The target is the copper chaperone PCu(A)C from Streptomyces bohaiensis.

Target sequence: MTVSDGRVYRPILDDRQMTALFFTVTNEATAGDELIAVDAGEVGETMFSDHVHLSEGSGRMEMIDSITFAPEQTLAMTAFTQNIMVHLKRPLELGEELDFTLVFRQAGEVRASAVVVRHGE

Starting antibody Fv, numbered sequentially along each of VH and VL: VH: EVQLVESGGGLVQPGGSLRLSCAASGFTSIDSMVHWVRQAPGKGLEWVAGIIPENGYTYYADSVKGRFTISADTSKNTAYLQMNSLRAEDTAVYYCARSYHFLGIGIIYWGQGTLVTVSS VL: DIQMTQSPSSLSASVGDRVTITCRASQDVKKLLAWYQQKPGKAPKLLISWASTLLSGVPSRFSGSGSGTDFTLTISSLQPEDFATYYCQQVYSYPYTFGQGTKVEIK

Computed backbone of the complex, before any changes:
């Protein structure tokens, strides 16, 4: 399980509330796996979300319990894929590097960092 | 500074067509959505259409589905609303709007609006 | 489509009053609800996202609450600049429908 290219937006809303966290995640194993939790430590609490595009030009936002990875699947997270939301406990500064622990059902704990960027960077 | 400028509004007969444009400056971010929101005179807001420029996915209100087409040209930082088979009930001020798209955020950036009048 | 119903449609109030506006969704929209203020001849202005989170620069007299289907916007002490029309909008499912609006007028 490889995790790279972490970025987190400095929020537009009140700094104590919400932002989005994105990683590129590759399941290098021959079996499926599942990201079941992200530990953000003092930065905040996390949840998973998905933008669901339906086949007839409809769609919705979902709060989901986990992100599933097929064997050899890569997910480069964006606002329009499955991603990680963070309920912040403190403000973020541009360029700050933050440490996260991603918990996979099979691969276990994987440490990764993300840089705080402006929205869309 | 983000600025959105609508153009292309005017007077048109029922059954006619108009194409609205929305030029953006200071807004080049990914993870965003373009919206068109209209407001008939003396009435409330109605979300009309949206597009995700990154992947081209489009969404429409039932009242305009099949008649209106939203599109975006990322090289010009411009979105469009092609309005066909116009009806009197389409008379409204049309706002171009943009949001950074992630869970729960509303529409932050709005244009000044352009008036479309559908009348014989 | 998800219908959003605001109550009341209009109200009259005095400077300093506590004002409460409600918004009801026809389906569960979780906390994916925004509130807007609109003054005559102007584009709407975003006040609140995620049902309760103020946008930077919005006065603290504004607050939002609720989840699921029932939401409330409160202005704790109405100021002269707050006389406007307020809209809720669900941002859960396309089309992103608005409520019909609540006009807050001077008494």
């Amino acid at each position: 399980m490889t995790v790279s290219d972490g970025r987190v937006y400095r929020p537009i809303l009140d700094d104590r509330q919400m932002t989005a966290l994105f990683f590129t995640v590759t399941n290098e194993a021959t079996a499926g796996d599942e990201l079941i939790a992200v530990d953000a430590g003092e930065v905040g609490e996390t949840m998973f979300s998905d933008h669901v595009h339906l086949s007839e030009g409809s769609g919705r936002m979902e709060m989901i319990d986990s992100i599933t990875f097929a064997p050899e699947q890569t997910l480069a997270m964006t606002a329009f894929t499955q991603n990680i939301m963070v309920h912040l406990k403190r403000p973020l500064e541009l360029g700050e590097e933050l440490d996260f622990t991603l918990v996979f059902r099979q691969a276990g704990e994987v440490r990764a960092s993300a840089v705080v960027v402006r929205h869309g960077e | 500074e983000v600025q959105l400028v609508e153009s292309g509004g005017g007077l048109v007969q029922p059954g006619g067509s108009l194409r609205l444009s929305c030029a953006a400056s200071g807004f080049t971010s990914i993870d965003s959505m373009v919206h068109w929101v209209r407001q008939a005179p003396g009435k409330g807001l109605e979300w009309v259409a949206g597009i995700i420029p990154e992947n081209g996915y489009t969404y429409y209100a039932d009242s305009v589905k099949g008649r209106f087409t939203i599109s975006a040209d990322t090289s010009k930082n411009t979105a469009y609303l092609q309005m066909n088979s116009l009806r009197a009930e389409d008379t409204a001020v049309y706002y171009c709007a943009r949001s950074y798209h992630f869970l729960g955020i509303g529409i932050i950036y709005w244009g000044q609006g352009t008036l479309v009048t559908v009348s014989s | 489509d998800i219908q959003m119903t605001q109550s009341p449609s209009s109200l009259s109030a005095s400077v300093g009053d506590r004002v409460t506006i409600t918004c009801r969704a026809s389906q569960d929209v979780k906390k994916l609800l925004a509130w807007y203020q609109q003054k005559p001849g102007k584009a709407p202005k975003l006040l609140i996202s995620w049902a309760s989170t103020l946008l930077s620069g919005v006065p603290s007299r504004f607050s939002g609450s609720g989840s699921g289907t029932d939401f409330t916007l409160t202005i704790s002490s109405l100021q002269p600049e707050d006389f406007a029309t307020y809209y809720c909008q669900q941002v859960y499912s396309y089309p992103y429908t608005f409520g019909q609006g609540t006009k807050v007028e001077i008494k």

All structures and effects described here are computed predictions for the binding interface, and none is a measurement.

The first design combines VH I30S in CDR-H1 with VL S93D in CDR-L3. The isoleucine rests against target G120, and the serine hydrogen-bonds to the backbone of target G59. Predicted affinity falls sharply. VH S30 only grazes target F80, while VL D93 keeps the backbone bond. Lost nonpolar contact or the cost of desolvating a new charge could be responsible.

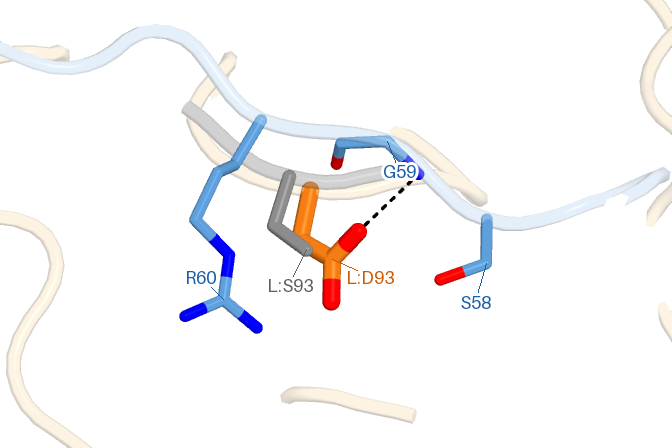
VL S93D beside target S58, G59 and R60, with the old side chain gray, the new one orange and target residues blue. These views use one predicted model apiece and draw its polar contacts as dashes; the text goes by what most predictions agree on, which may be fewer bonds.

VH D31I in CDR-H1 comes with VL S49W in the framework. The aspartate forms a salt bridge with target R7 and hydrogen bonds with Y9 and the A79 backbone, while the serine brushes target L13. Predicted affinity falls. The tryptophan reaches target Q17 and M18, but this apparently cannot repay the polar bonds that isoleucine gives up.

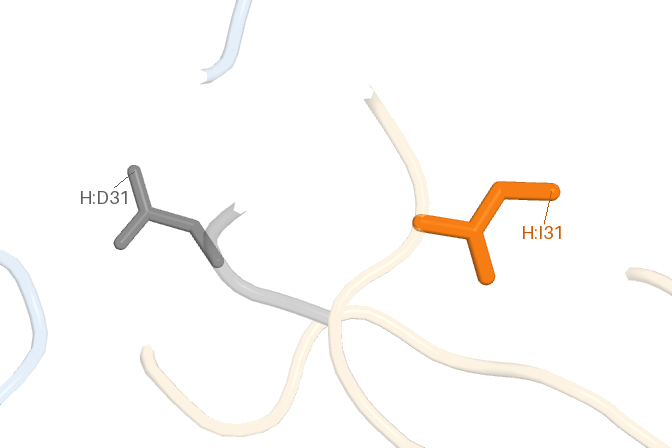
VH D31I, with the old binder laid onto the new pose and no target residue close enough to draw.

The next design pairs VH Y100N in CDR-H3 with VL Y96H in CDR-L3. The VH tyrosine lies against target I12 and H119, and the VL one skims M61. The result is a fall in predicted affinity. The asparagine hydrogen-bonds to target H119 but leaves I12, and the histidine finds no steady partner. A small polar group probably covers this patch less well than a ring.

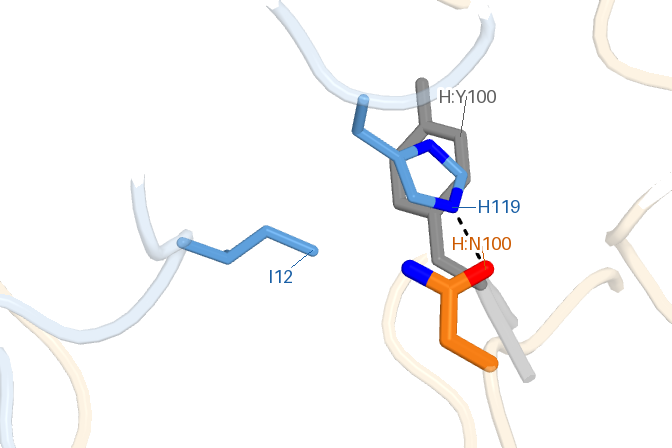
VH Y100N with target I12 and H119.

VL T53N in CDR-L2 and VL Y92R in CDR-L3 replace a threonine touching target Q17 and a tyrosine lying against target R60, with a backbone bond to M61. Predicted affinity rises, and this design becomes the baseline. The asparagine hydrogen-bonds to target H87. The arginine keeps the backbone pairing, adds a bond to the M61 backbone and forms a salt bridge with target E62. These gains plausibly outweigh its nearness to the positive R60.

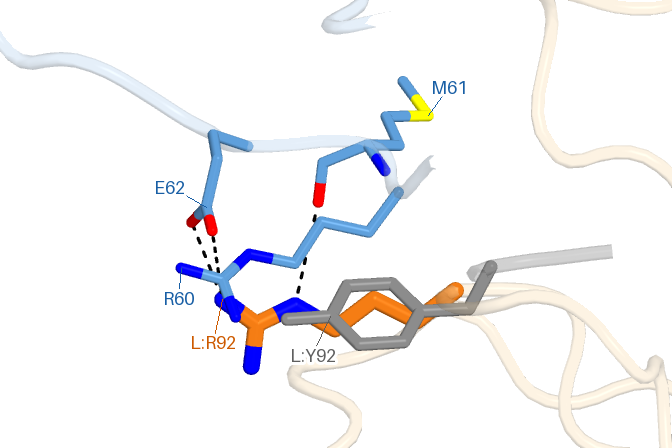
VL Y92R with target R60, M61 and E62.

VH Y100I and VL R92V then replace the ring against target I12 and H119 and the arginine paired with E62. Predicted affinity drops below the baseline. Isoleucine keeps both neighbours, but valine retains only the backbone bond to target M61. The missing polar contacts may matter, as may the missing ring.

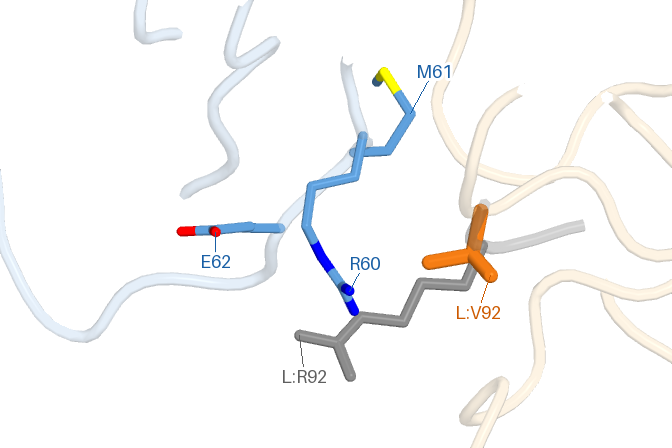
VL R92V with target R60, M61 and E62.

VH Y100F, again at target I12 and H119, accompanies VL K30Y in CDR-L1, where lysine touches target M63. Predicted affinity holds level, and the baseline stays. Phenylalanine preserves the contacts, suggesting that the hydroxyl is dispensable. The new tyrosine touches target E62 and M63 and hydrogen-bonds to E62, but losses elsewhere may offset this.

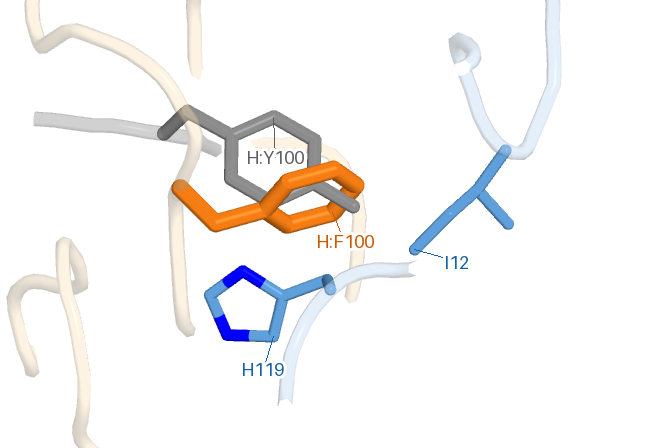
VH Y100F with target I12 and H119.

VH Y59T in CDR-H2 joins VL R92H. The tyrosine hydrogen-bonds to target H53 and covers G57 and S58, while the arginine bridges to target E62. Predicted affinity is about unchanged, so neither replacement is kept. Threonine bonds to the target G57 backbone, and histidine lies against R60 while keeping the M61 backbone bond. New contacts nearby in CDR-H2 may compensate for the lost salt bridge.

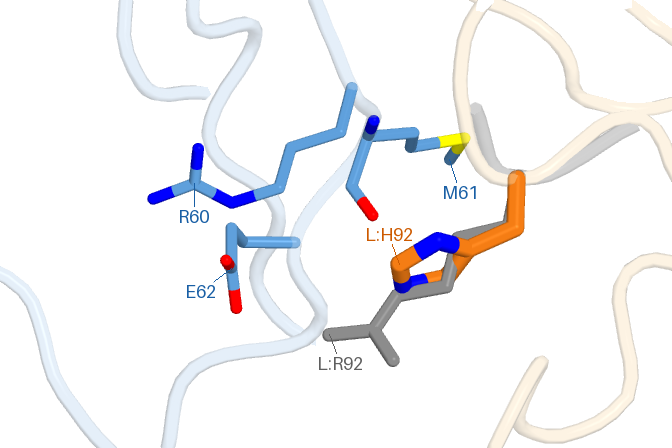
VL R92H with target R60, M61 and E62.

VH F102Y and VH Y109M both alter CDR-H3. The phenylalanine sits among target Y9, A20, F22, H51 and A79, and the tyrosine grazes I12 and L13. Predicted affinity hardly moves, and the baseline stands. VH Y102 gains a hydrogen bond to target H119 but leaves F22, perhaps an even trade. The methionine makes no lasting contact.

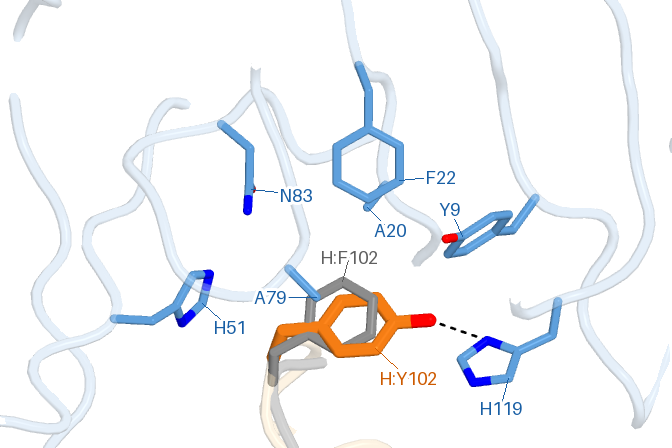
VH F102Y among target Y9, A20, F22, H51, A79 and H119.

VH S32W, at a CDR-H1 position with no steady target contact, is combined with VH Y100F, at target I12 and H119. Predicted affinity rises, and both replacements enter the baseline. The tryptophan joins the phenylalanine against target I12, while VH D31 trades its bond to target Y9 for one to H119. Fuller burial of the nonpolar I12 is a likely contribution.

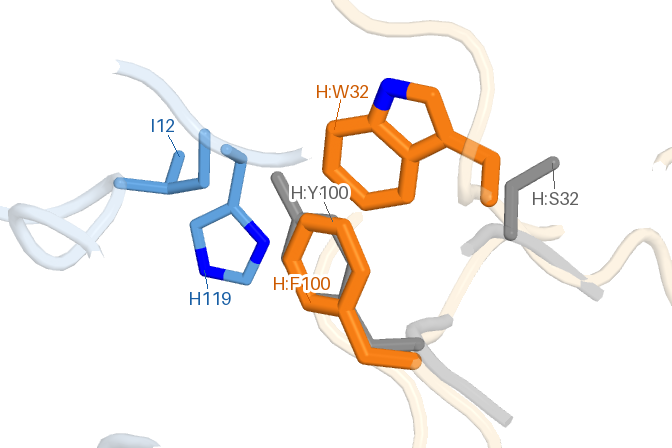
VH S32W and VH Y100F with target I12 and H119.

In CDR-H2, VH E54F replaces a glutamate against target F80, and VH Y59H replaces the tyrosine bonded to target H53. This time predicted affinity falls. Phenylalanine reaches no new partner, and histidine keeps target G57 and S58 but loses the hydrogen bond. That loss may contribute, along with loosened contact between CDR-H1 and target H119.

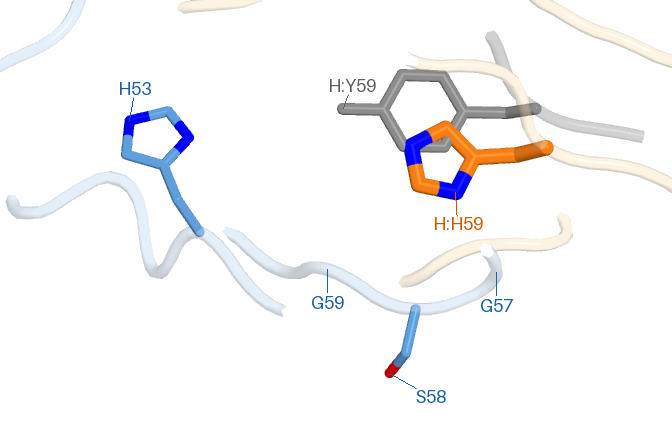
VH Y59H with target H53, G57, S58 and G59.

VH F102Y returns with VL L32R in CDR-L1. The phenylalanine touches target Y9, A20, H51, A79 and H119, and the leucine meets M61. A steep fall in predicted affinity follows. The tyrosine bonds to target H119 but leaves H51, while arginine stays against M61. Since VH F102Y was tolerated in an earlier combination, suspicion falls on placing a charge beside the nonpolar methionine.

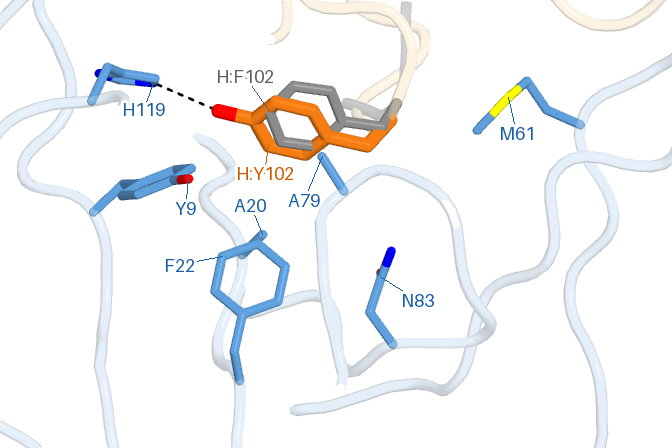
VH F102Y with target Y9, A20, F22, A79 and H119.

VH T58H in CDR-H2 is paired with VL K30Y. The threonine skims target G57, and in this baseline the lysine has no steady partner. Predicted affinity rises, giving a new baseline. Histidine remains peripheral, while tyrosine covers target E62 and M63 and hydrogen-bonds to E62. This looks the likelier source of the gain, although the same contacts brought no net benefit in an earlier pairing.

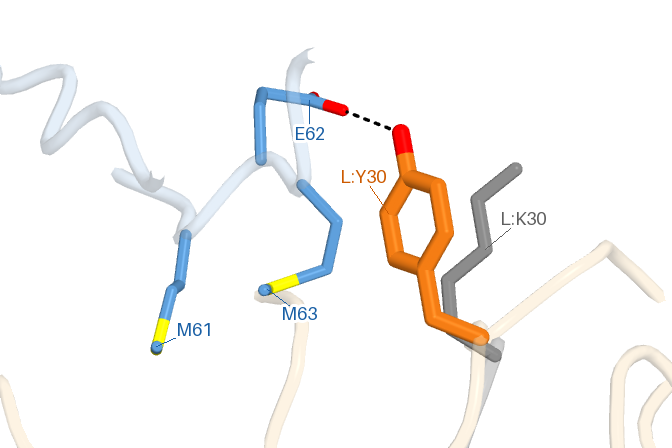
VL K30Y with target M61, E62 and M63.

VH D31G replaces the aspartate now touching target G120 and bonded to H119, and VH L103Y replaces a CDR-H3 leucine against target T19. The design's predicted affinity falls. The tyrosine extends to target A20 and H119, but glycine loses the hydrogen bond. As with isoleucine earlier, removing the polar side chain at VH 31 may be costly.

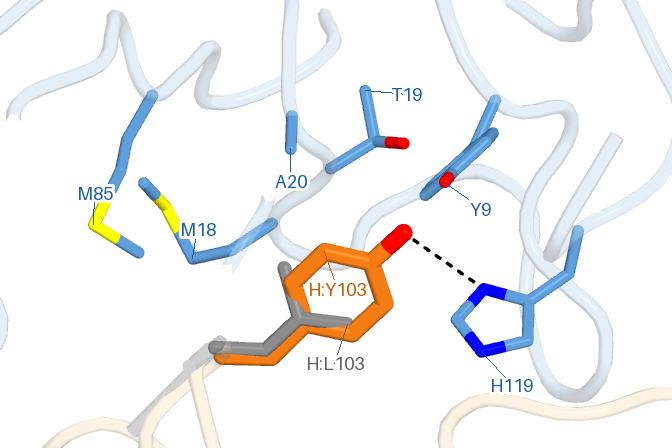
VH L103Y with target Y9, M18, T19, A20, M85 and H119.

VH Y57F in CDR-H2 changes a ring against target H53 and F80, while VL S93Y changes a serine that now just brushes target G59 and R60. Predicted affinity declines. Phenylalanine keeps target H53 but loses F80, and the new tyrosine leans on R60. With contacts both gained and lost, the cause is unclear.

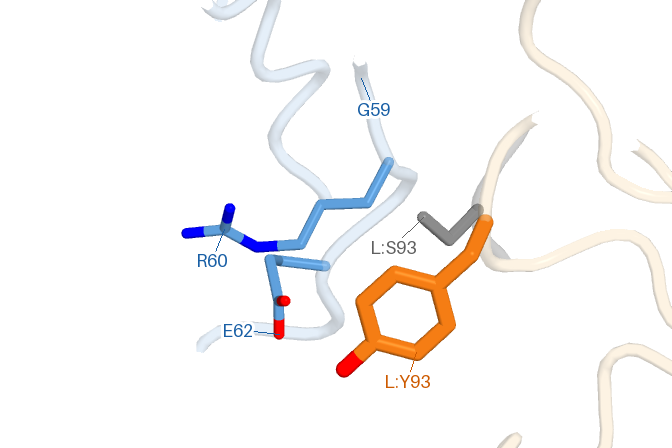
VL S93Y with target G59, R60 and E62.

VH Y109F and VL L32Y replace residues against target L13 and M61, respectively. Predicted affinity falls far below the baseline. Both contacts persist, and phenylalanine adds target I12, but neighbouring VL Y30 loses its hold on target E62. Tyrosine, like arginine before it, may be too large for VL 32.

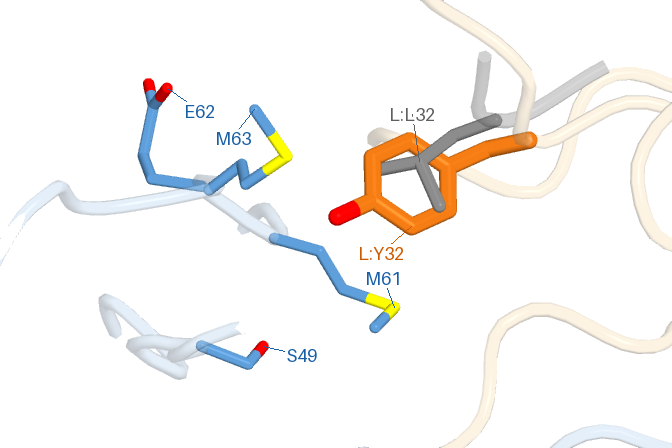
VL L32Y with target S49, M61, E62 and M63.

The best design carries VH S32W, T58H and Y100F with VL K30Y, T53N and Y92R, and its predicted affinity is far above that of the starting antibody.

Final sequence: VH: EVQLVESGGGLVQPGGSLRLSCAASGFTSIDWMVHWVRQAPGKGLEWVAGIIPENGYHYYADSVKGRFTISADTSKNTAYLQMNSLRAEDTAVYYCARSFHFLGIGIIYWGQGTLVTVSS VL: DIQMTQSPSSLSASVGDRVTITCRASQDVYKLLAWYQQKPGKAPKLLISWASNLLSGVPSRFSGSGSGTDFTLTISSLQPEDFATYYCQQVRSYPYTFGQGTKVEIK

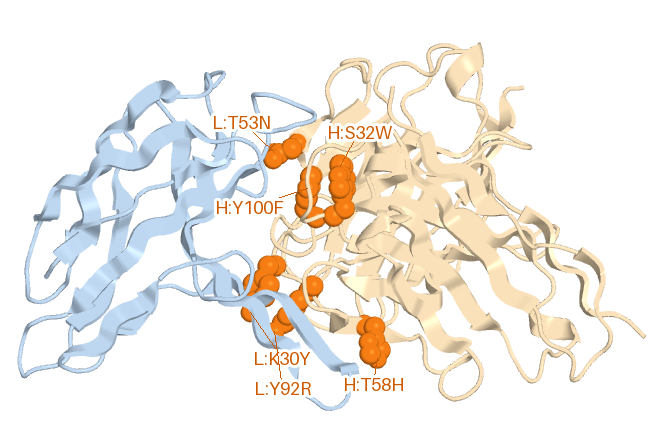
The final complex, with the target pale blue, the binder pale orange and side chains that differ from the start as orange spheres.

For this target, the predictions favor a nonpolar CDR-H3: a ring at VH 100 against target I12 and H119, phenylalanine at VH 102 among target Y9, A20, H51 and A79, and hydrophobic side chains at VH 108 and 109 against target L13. CDR-H2 covers target F80, while VL L32 and W50 meet the target's methionines. VH W32 belongs to a favorable pair, though its contact with target I12 does not persist in the final model.

Around these contacts, the predictions favor polar partners: VH D31 for target H119, VH Y59 for target H53, VL N53 for target H87, and VL Y30 and R92 for target E62. The backbones of VL 92 and 94 pair with target M61 and G59. The predictions argue most strongly against large or charged residues at VL 32 and the combination of VH I30S with VL S93D. They also discourage removing the aspartate at VH 31 or the ring at VH 100, and replacing VL S93 with tyrosine. Because every replacement comes with a partner, these preferences remain inferences about individual positions.